Changing a nanobody against a GIY-YIG domain-containing protein, trial by trial

Target, the GIY-YIG domain-containing protein from Bacteroidota: MEYVVYILYSRRFDKTYVGCTSSIISRFHSHNTYATKGWTVRYRPWEVIHIAFFDTKPEALSKEKWFKTGAGRRHKDTLVQAFLKSN

Starting nanobody, numbered sequentially along the chain: QVQLQESGGGLVQAGGSLRLSCAVSGSTFSKYGLGWYRQAPGKQREFVASIFYANSIQYRDSVKGRFTISRDNAKNTVYLQMNSLKPEDTAVYYCNAFYLFVEGGLTAARYWGQGTQVTVSS

Co-folded model of the target and the binder:
Amino acid sequence: MEYVVYILYSRRFDKTYVGCTSSIISRFHSHNTYATKGWTVRYRPWEVIHIAFFDTKPEALSKEKWFKTGAGRRHKDTLVQAFLKSN
Amino acid sequence: QVQLQESGGGLVQAGGSLRLSCAVSGSTFSKYGLGWYRQAPGKQREFVASIFYANSIQYRDSVKGRFTISRDNAKNTVYLQMNSLKPEDTAVYYCNAFYLFVEGGLTAARYWGQGTQVTVSS
């Protein structure tokens, strides 16, 4: 089973969200449309700016955790800038 | 519908190099996430590399520093430059496109090519 670490960006509020799932389609739809609570609802709409693929859950969880470190946050900032230049 | 066609595979000696190409048909190439997977006989298909935007690149740890993924939006093509090849890199390599589309609701699709054989002899 494949696991995905994804980064969403809210252009309107300049916010990012890092998540991990084995079902990116359902999770993205929930963040942008169906969920009625949670702080991600507050910052809709979201766009996907990064997707990383992993063969195992531990690898995916390790990467998700890394994005929350200082180094990971710096990398996330570069991904946002690249997205804004392309869009 | 998106169609993907890989090319550039072949037989190479260990230490050698190959460049894989994947032509991607269909509109809006620039919006796809693109990647490479591989499958050796008797093993599960495994992730190799992906590119979503210029800075959104990921490599499998065992290929990092040896393989480089890139894309040419003008030619609707994604590449995998494979250097310092090892026998354990022997596999069928598959091109992959991943697409998220939000208009009127969430739509996502994943498209695969037919694969190209890479064989690295010792």

Everything said here about structure and binding was computed, not measured.

Trial 1. The changes were Phe52Leu in CDR2 and Ala108Ser in CDR3. Predicted affinity was about the same, so the starting design remained the parent sequence. Phe52 had lain against the target's Val48 and Ile49; Leu52 kept both and also reached His50. Ala108 had touched the target's Ile25, whereas Ser108 turned to His29, with a hydrogen bond. Leucine is also greasy, which probably explains why the strand contact survived.

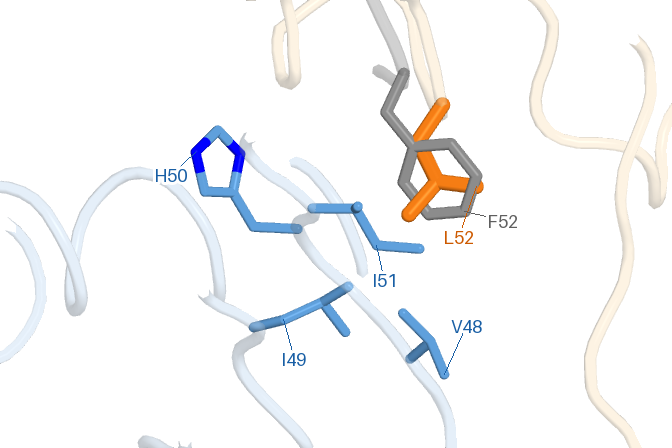
Phe52Leu beside the target's Val48, Ile49, His50 and Ile51, with the old side chain in gray, the new one in orange and the target's residues in blue. Here and below, any dashes link polar atoms that lie close in one sampled model; the description keeps to bonds found in a majority of the models.

Trial 2. Here Phe52Trp was combined with Arg110Leu, in CDR3. No clear change in binding was predicted, and the parent sequence stayed as it was. Trp52 held on to the target's Val48 and exchanged Ile49 for Ile51. Arg110 had formed a salt bridge with the target's Glu2; Leu110 could not, and rested on Ile25 instead. The whole binder also shifted, so new contacts elsewhere may have made up for the lost charge pair.

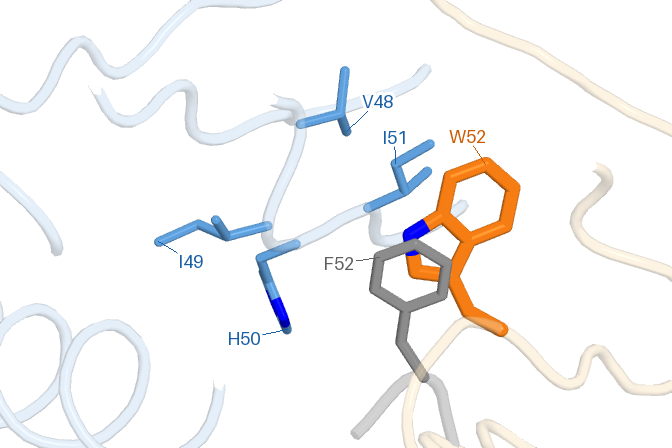
Phe52Trp beside the target's Val48, Ile49, His50 and Ile51.

Trial 3. Two CDR3 residues were altered, Val102Thr and Ala108Ser. The pair is predicted to boost binding, and it became the new parent sequence. Thr102 stayed against the target's Phe28, as Val102 had. Ser108 kept Ile25 and added contact and a hydrogen bond with His29. That polar link may have helped, but Ser108 had also appeared in trial 1 without a gain, so Thr102 could matter too. The two were not separated.

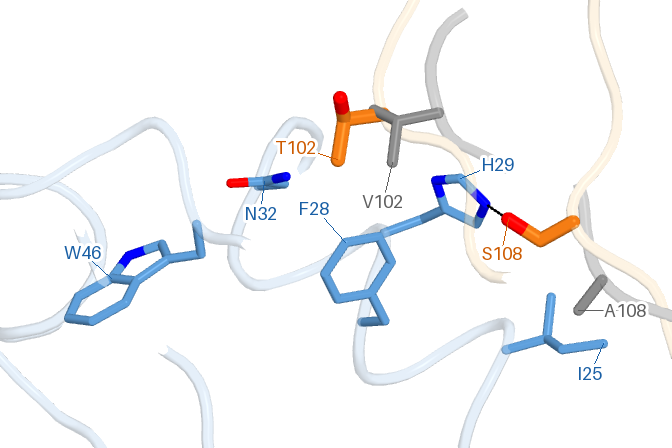
Val102Thr and Ala108Ser near the target's Ile25, Phe28, His29, Asn32 and Trp46.

Trial 4. Three changes came together: Gly33Ala in CDR1, Asn55Ala in CDR2 and Ala109Val in CDR3. Predicted affinity was higher again, and the trio was carried forward. Ala33 only just met the target's Ile51, where Gly33 had met nothing. Asn55 gave up hydrogen bonds to Thr78, leaving Ala55 with faint contact to Leu79 and Ala82. Val109, larger than alanine, now lay against His31. The binder also shifted, bringing Phe98 onto Val4 and Leu100 onto Tyr6. This added greasy contact may outweigh the lost hydrogen bonds, though no single change can be credited.

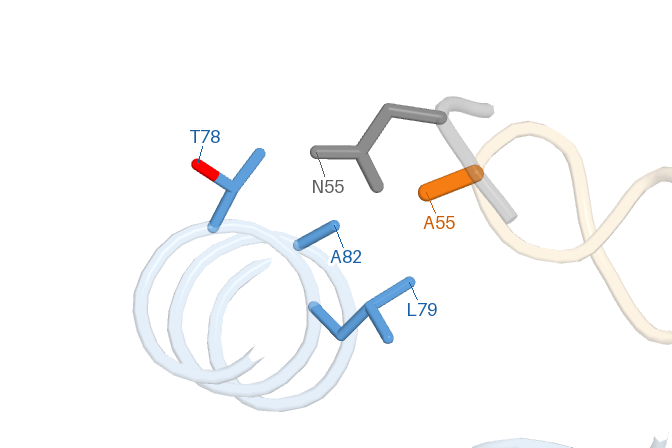
Asn55Ala near the target's Thr78, Leu79 and Ala82.

Trial 5. All three changes were in CDR3: Gly105Ser, Leu106Thr and Arg110Tyr. Together they brought a large predicted loss, and the parent sequence was kept. Leu106 had sat against the target's Tyr6 and Tyr34, with a backbone-to-backbone hydrogen bond to Tyr34; Thr106 held none of this. Arg110 lost its salt bridge with Glu2, and Tyr110 leaned on Phe53 instead. Ser105 gained a backbone hydrogen bond to His29. Losing both a greasy anchor and a charge pair is a plausible cause, but the shares are unknown.

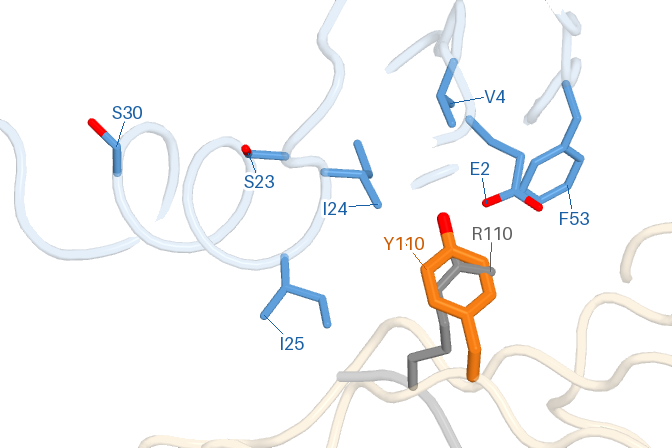
Arg110Tyr near the target's Glu2, Val4, Ser23, Ile24, Ile25, Ser30 and Phe53.

Trial 6. This set joined Ser50Ile and Ser56Lys in CDR2 to Leu106Asn and Arg110His in CDR3. It is predicted to diminish binding severely, so the parent sequence did not change. Before, Ser50 touched the target's Phe53, Ser56 hydrogen-bonded to His50, Leu106 sat on Tyr6 and Tyr34, and Arg110 paired with Glu2. The model could not place the altered binder reliably, so its new contacts cannot be read. Polar Asn106 may suit the greasy spot poorly, yet the other three changes are equally open to suspicion.

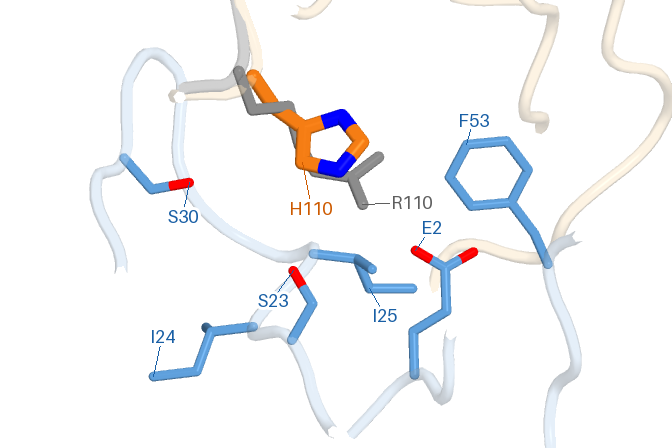
Arg110His, laid onto the earlier design's pose, near the target's Glu2, Ser23, Ile24, Ile25, Ser30 and Phe53.

Trial 7. Thr102Asn, Ser108Glu and Tyr111Thr were made in CDR3. Predicted binding hardly moved, and the parent sequence stood. Asn102 stayed against the target's Trp46 but lost the side-chain hydrogen bond to its backbone. Glu108 hydrogen-bonded to Ser23 and Asn32, where Ser108 had used its backbone to reach Asn32. Thr111 no longer touched His29, as Tyr111 had. The new polar contacts of Glu108 may have balanced the losses.

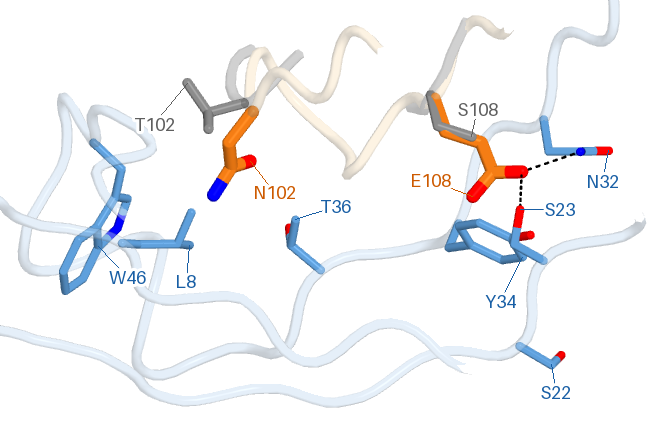
Ser108Glu and Thr102Asn near the target's Leu8, Ser22, Ser23, Asn32, Tyr34, Thr36 and Trp46.

Trial 8. Four CDR3 changes were combined: Phe98Met, Gly104Trp, Thr107Gly and Arg110Leu. The prediction was level with the parent sequence, which was retained. Met98 kept the target's Val4 and Phe53 but left Ile51 for Ser23. Trp104 found no lasting contact, and Gly107 merely grazed Ser30. Leu110 lost the salt bridge with Glu2, though the binder's Trp112 moved onto that residue. Methionine is greasy like phenylalanine, which may be why the strand contact largely held.

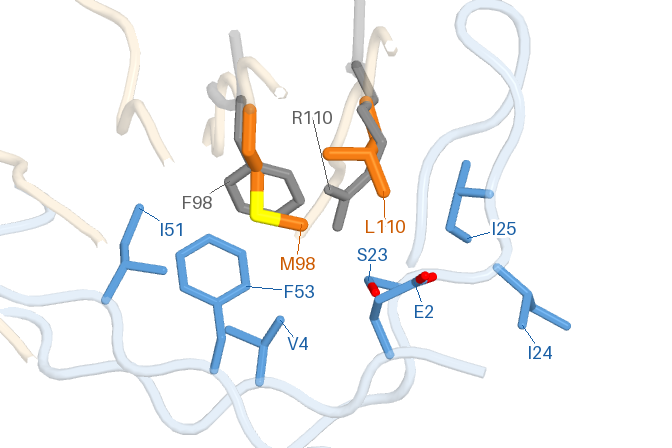
Phe98Met and Arg110Leu near the target's Glu2, Val4, Ser23, Ile24, Ile25, Ile51 and Phe53.

Trial 9. A single change was made, Phe98Tyr in CDR3. It gave a predicted gain and became part of the parent sequence. Tyr98 touched the same target residues as Phe98: Val4, Ile51 and Phe53. Nearby, the binder's Trp112 gained a hydrogen bond to the backbone of Phe28 and contact with His29, while Arg110 lost its hydrogen bond to Ser23. Since the ring stayed in place, the benefit may come from those neighbors, but the contacts do not settle it.

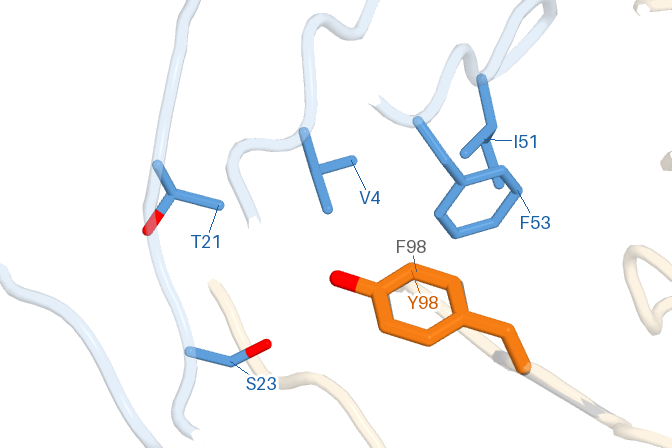
Phe98Tyr near the target's Val4, Thr21, Ser23, Ile51 and Phe53.

Trial 10. The changes were Lys31Leu in CDR1, Tyr53Asn in CDR2, and Tyr98Phe and Tyr99Arg in CDR3. The group is predicted to boost binding and was carried forward, which put phenylalanine back at position 98. Phe98 still covered the target's Val4, Ile51 and Phe53. Asn53 gave up Phe83 and only brushed Ile49. Positions 31 and 99 had no steady contact before or after. Elsewhere, Phe47 gained a backbone hydrogen bond to Asp55 and Arg110 reached Phe53, while several other contacts vanished. This mixed picture does not explain the gain.

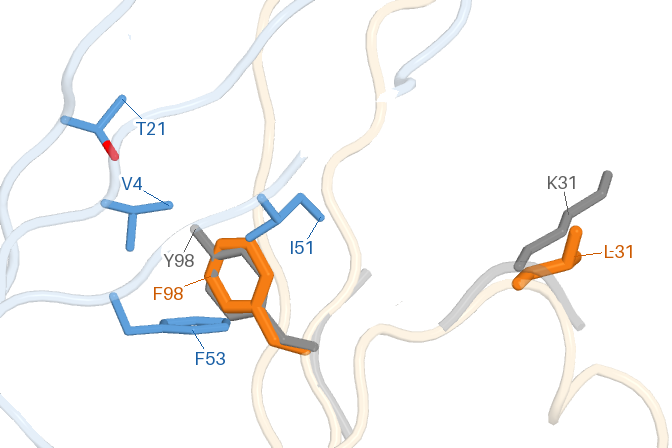
Tyr98Phe and Lys31Leu, with the target's Val4, Thr21, Ile51 and Phe53.

Trial 11. Phe52Leu in CDR2 was now made alone. Predicted affinity was essentially unchanged, and the parent sequence kept Phe52. Leu52 retained the target's Val48 and Ile49 and took His50 in place of Ile51. Either greasy side chain seems able to cover this strand.

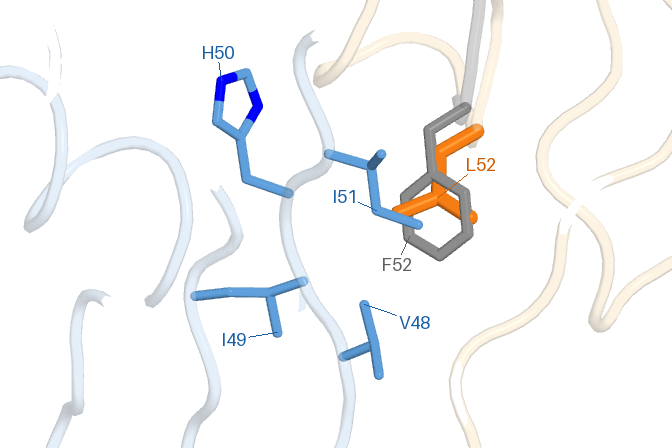
Phe52Leu beside the target's Val48, Ile49, His50 and Ile51.

Trial 12. Phe52Leu was joined by two CDR1 changes, Ser30Arg and Leu34Met. Again there was no clear predicted difference, and none of the three was adopted. Leu52 made the same exchange of Ile51 for His50 on the target. Neither position 30 nor position 34 had steady contact with the target, before or after, which fits their small effect.

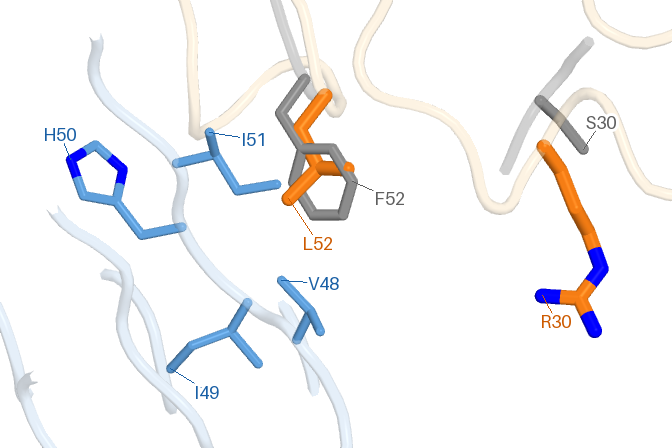
Phe52Leu and Ser30Arg, with the target's Val48, Ile49, His50 and Ile51.

Trial 13. Ser56His in CDR2 was combined with Phe98Leu, Thr102Val and Tyr111Ile in CDR3. Predicted affinity was lower, so the parent sequence was kept. His56 traded the target's His50 for Leu79 and a hydrogen bond to the backbone of Ile49. Leu98 lost Ile51 while keeping Val4 and Phe53. Val102 still touched Leu8 and Trp46 but could not make threonine's hydrogen bond to the Trp46 backbone. Ile111 lost His29. Smaller or less polar side chains may have weakened CDR3's hold, but the loss belongs to the group.

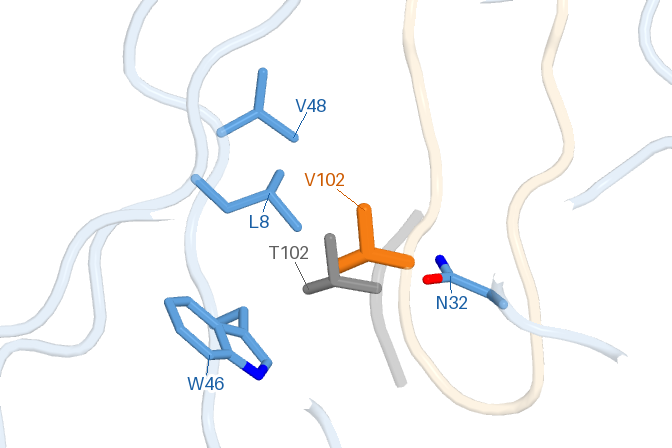
Thr102Val near the target's Leu8, Asn32, Trp46 and Val48.

Trial 14. The changes were Ser50Trp in CDR2 and Thr102Met, Leu106Phe and Arg110Lys in CDR3. A large predicted loss followed, and the parent sequence remained. Trp50 still touched the target's Phe53, but the binder shifted and its Phe47 came away from that residue. Met102 lost Trp46, and Phe106 kept Tyr6 but lost Tyr34. Lys110, though still positive, no longer paired with Glu2 and bonded to Ser23. The added bulk may have upset the fit; which change mattered most is unknown.

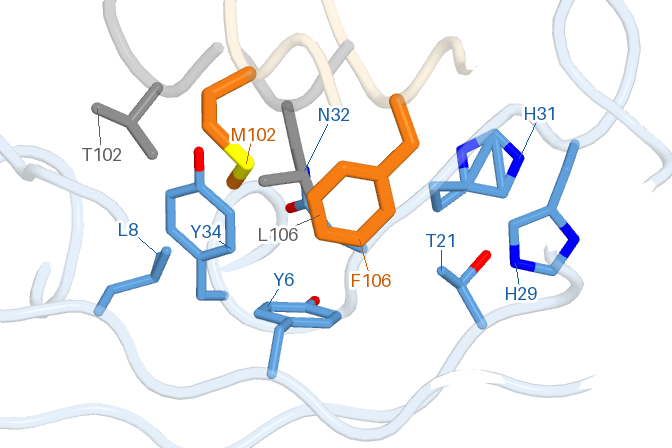
Leu106Phe and Thr102Met near the target's Tyr6, Leu8, Thr21, His29, His31, Asn32 and Tyr34.

Trial 15. Ser30Arg, in CDR1, was made by itself. Predicted binding was much the same, and the serine stayed. Neither side chain had steady contact with the target, so the added charge probably had nothing there to pair with.

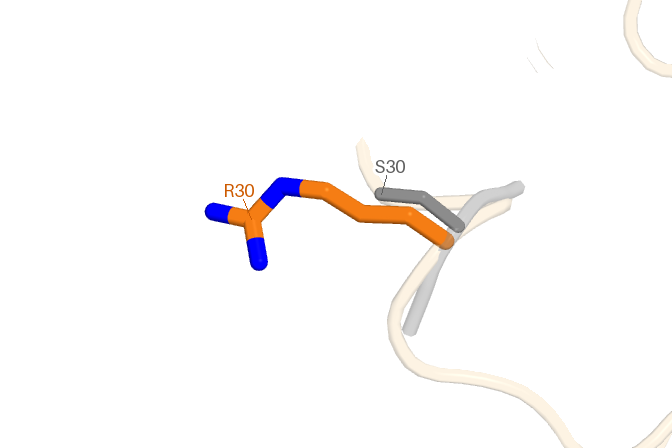
Ser30Arg in CDR1, with no target residue close enough to be drawn.

Trial 16. Leu34Met, also in CDR1, was made alone. It too left predicted affinity about level, and Leu34 was kept. Neither side chain met the target steadily; the binder's Thr107 gained contact with the target's Thr33, apparently with little effect. A swap between two greasy residues away from the interface would be expected to matter little.

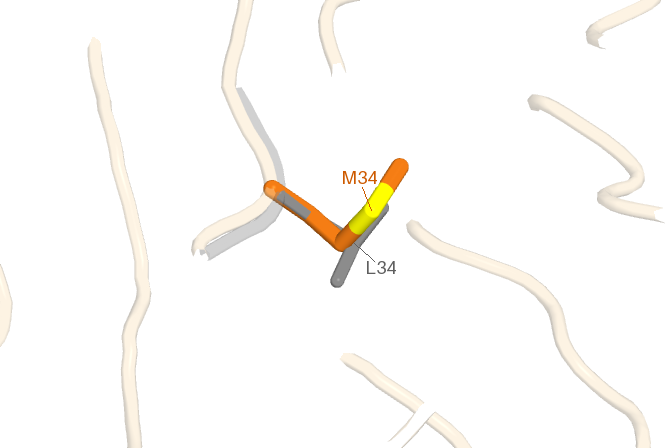
Leu34Met in CDR1, with no target residue close enough to be drawn.

The best design overall was the parent sequence set in trial 10, whose predicted affinity is far higher than that of the starting nanobody: QVQLQESGGGLVQAGGSLRLSCAVSGSTFSLYALGWYRQAPGKQREFVASIFNAASIQYRDSVKGRFTISRDNAKNTVYLQMNSLKPEDTAVYYCNAFRLFTEGGLTSVRYWGQGTQVTVSS

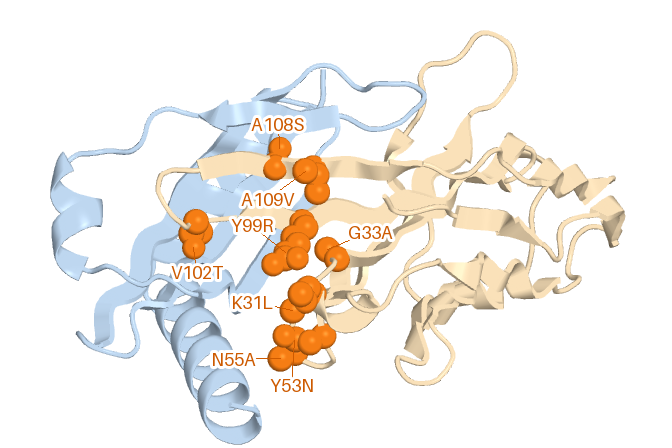
The whole final complex, with the target in pale blue, the binder in pale orange, and the side chains that differ from the start as orange spheres.

What this target wants from a binder, as far as the predictions favor anything, is a greasy CDR surface framed by a few polar and charged contacts. Position 98 should carry a large greasy or aromatic side chain against the target's Val4, Ile51 and Phe53: phenylalanine and tyrosine both served, methionine was tolerated in company, and leucine appeared only in a losing group. Position 52 needs greasy cover for Val48 and its neighbors, and leucine did as well as phenylalanine.

Leu106, set against Tyr6 and Tyr34, is best left alone: threonine, asparagine and phenylalanine all came with large predicted losses, though always alongside other changes. Threonine suits position 102, near Trp46; asparagine was tolerated, while valine and methionine came with losses in later groups. Serine at position 50 also looks safest, since isoleucine and tryptophan appeared only in groups that fared far worse.

Arg110 pairs with Glu2, but leucine was twice tolerated there, so the salt bridge seems helpful rather than essential. Arg60 pairs with Asp55 and was never tested. Positions 30 and 34 lie away from the target and offer little to gain from the swaps tried. Above all, the predictions advise against altering Leu106 and Arg110 together: all three groups that did so lost heavily, even though the blame cannot be divided.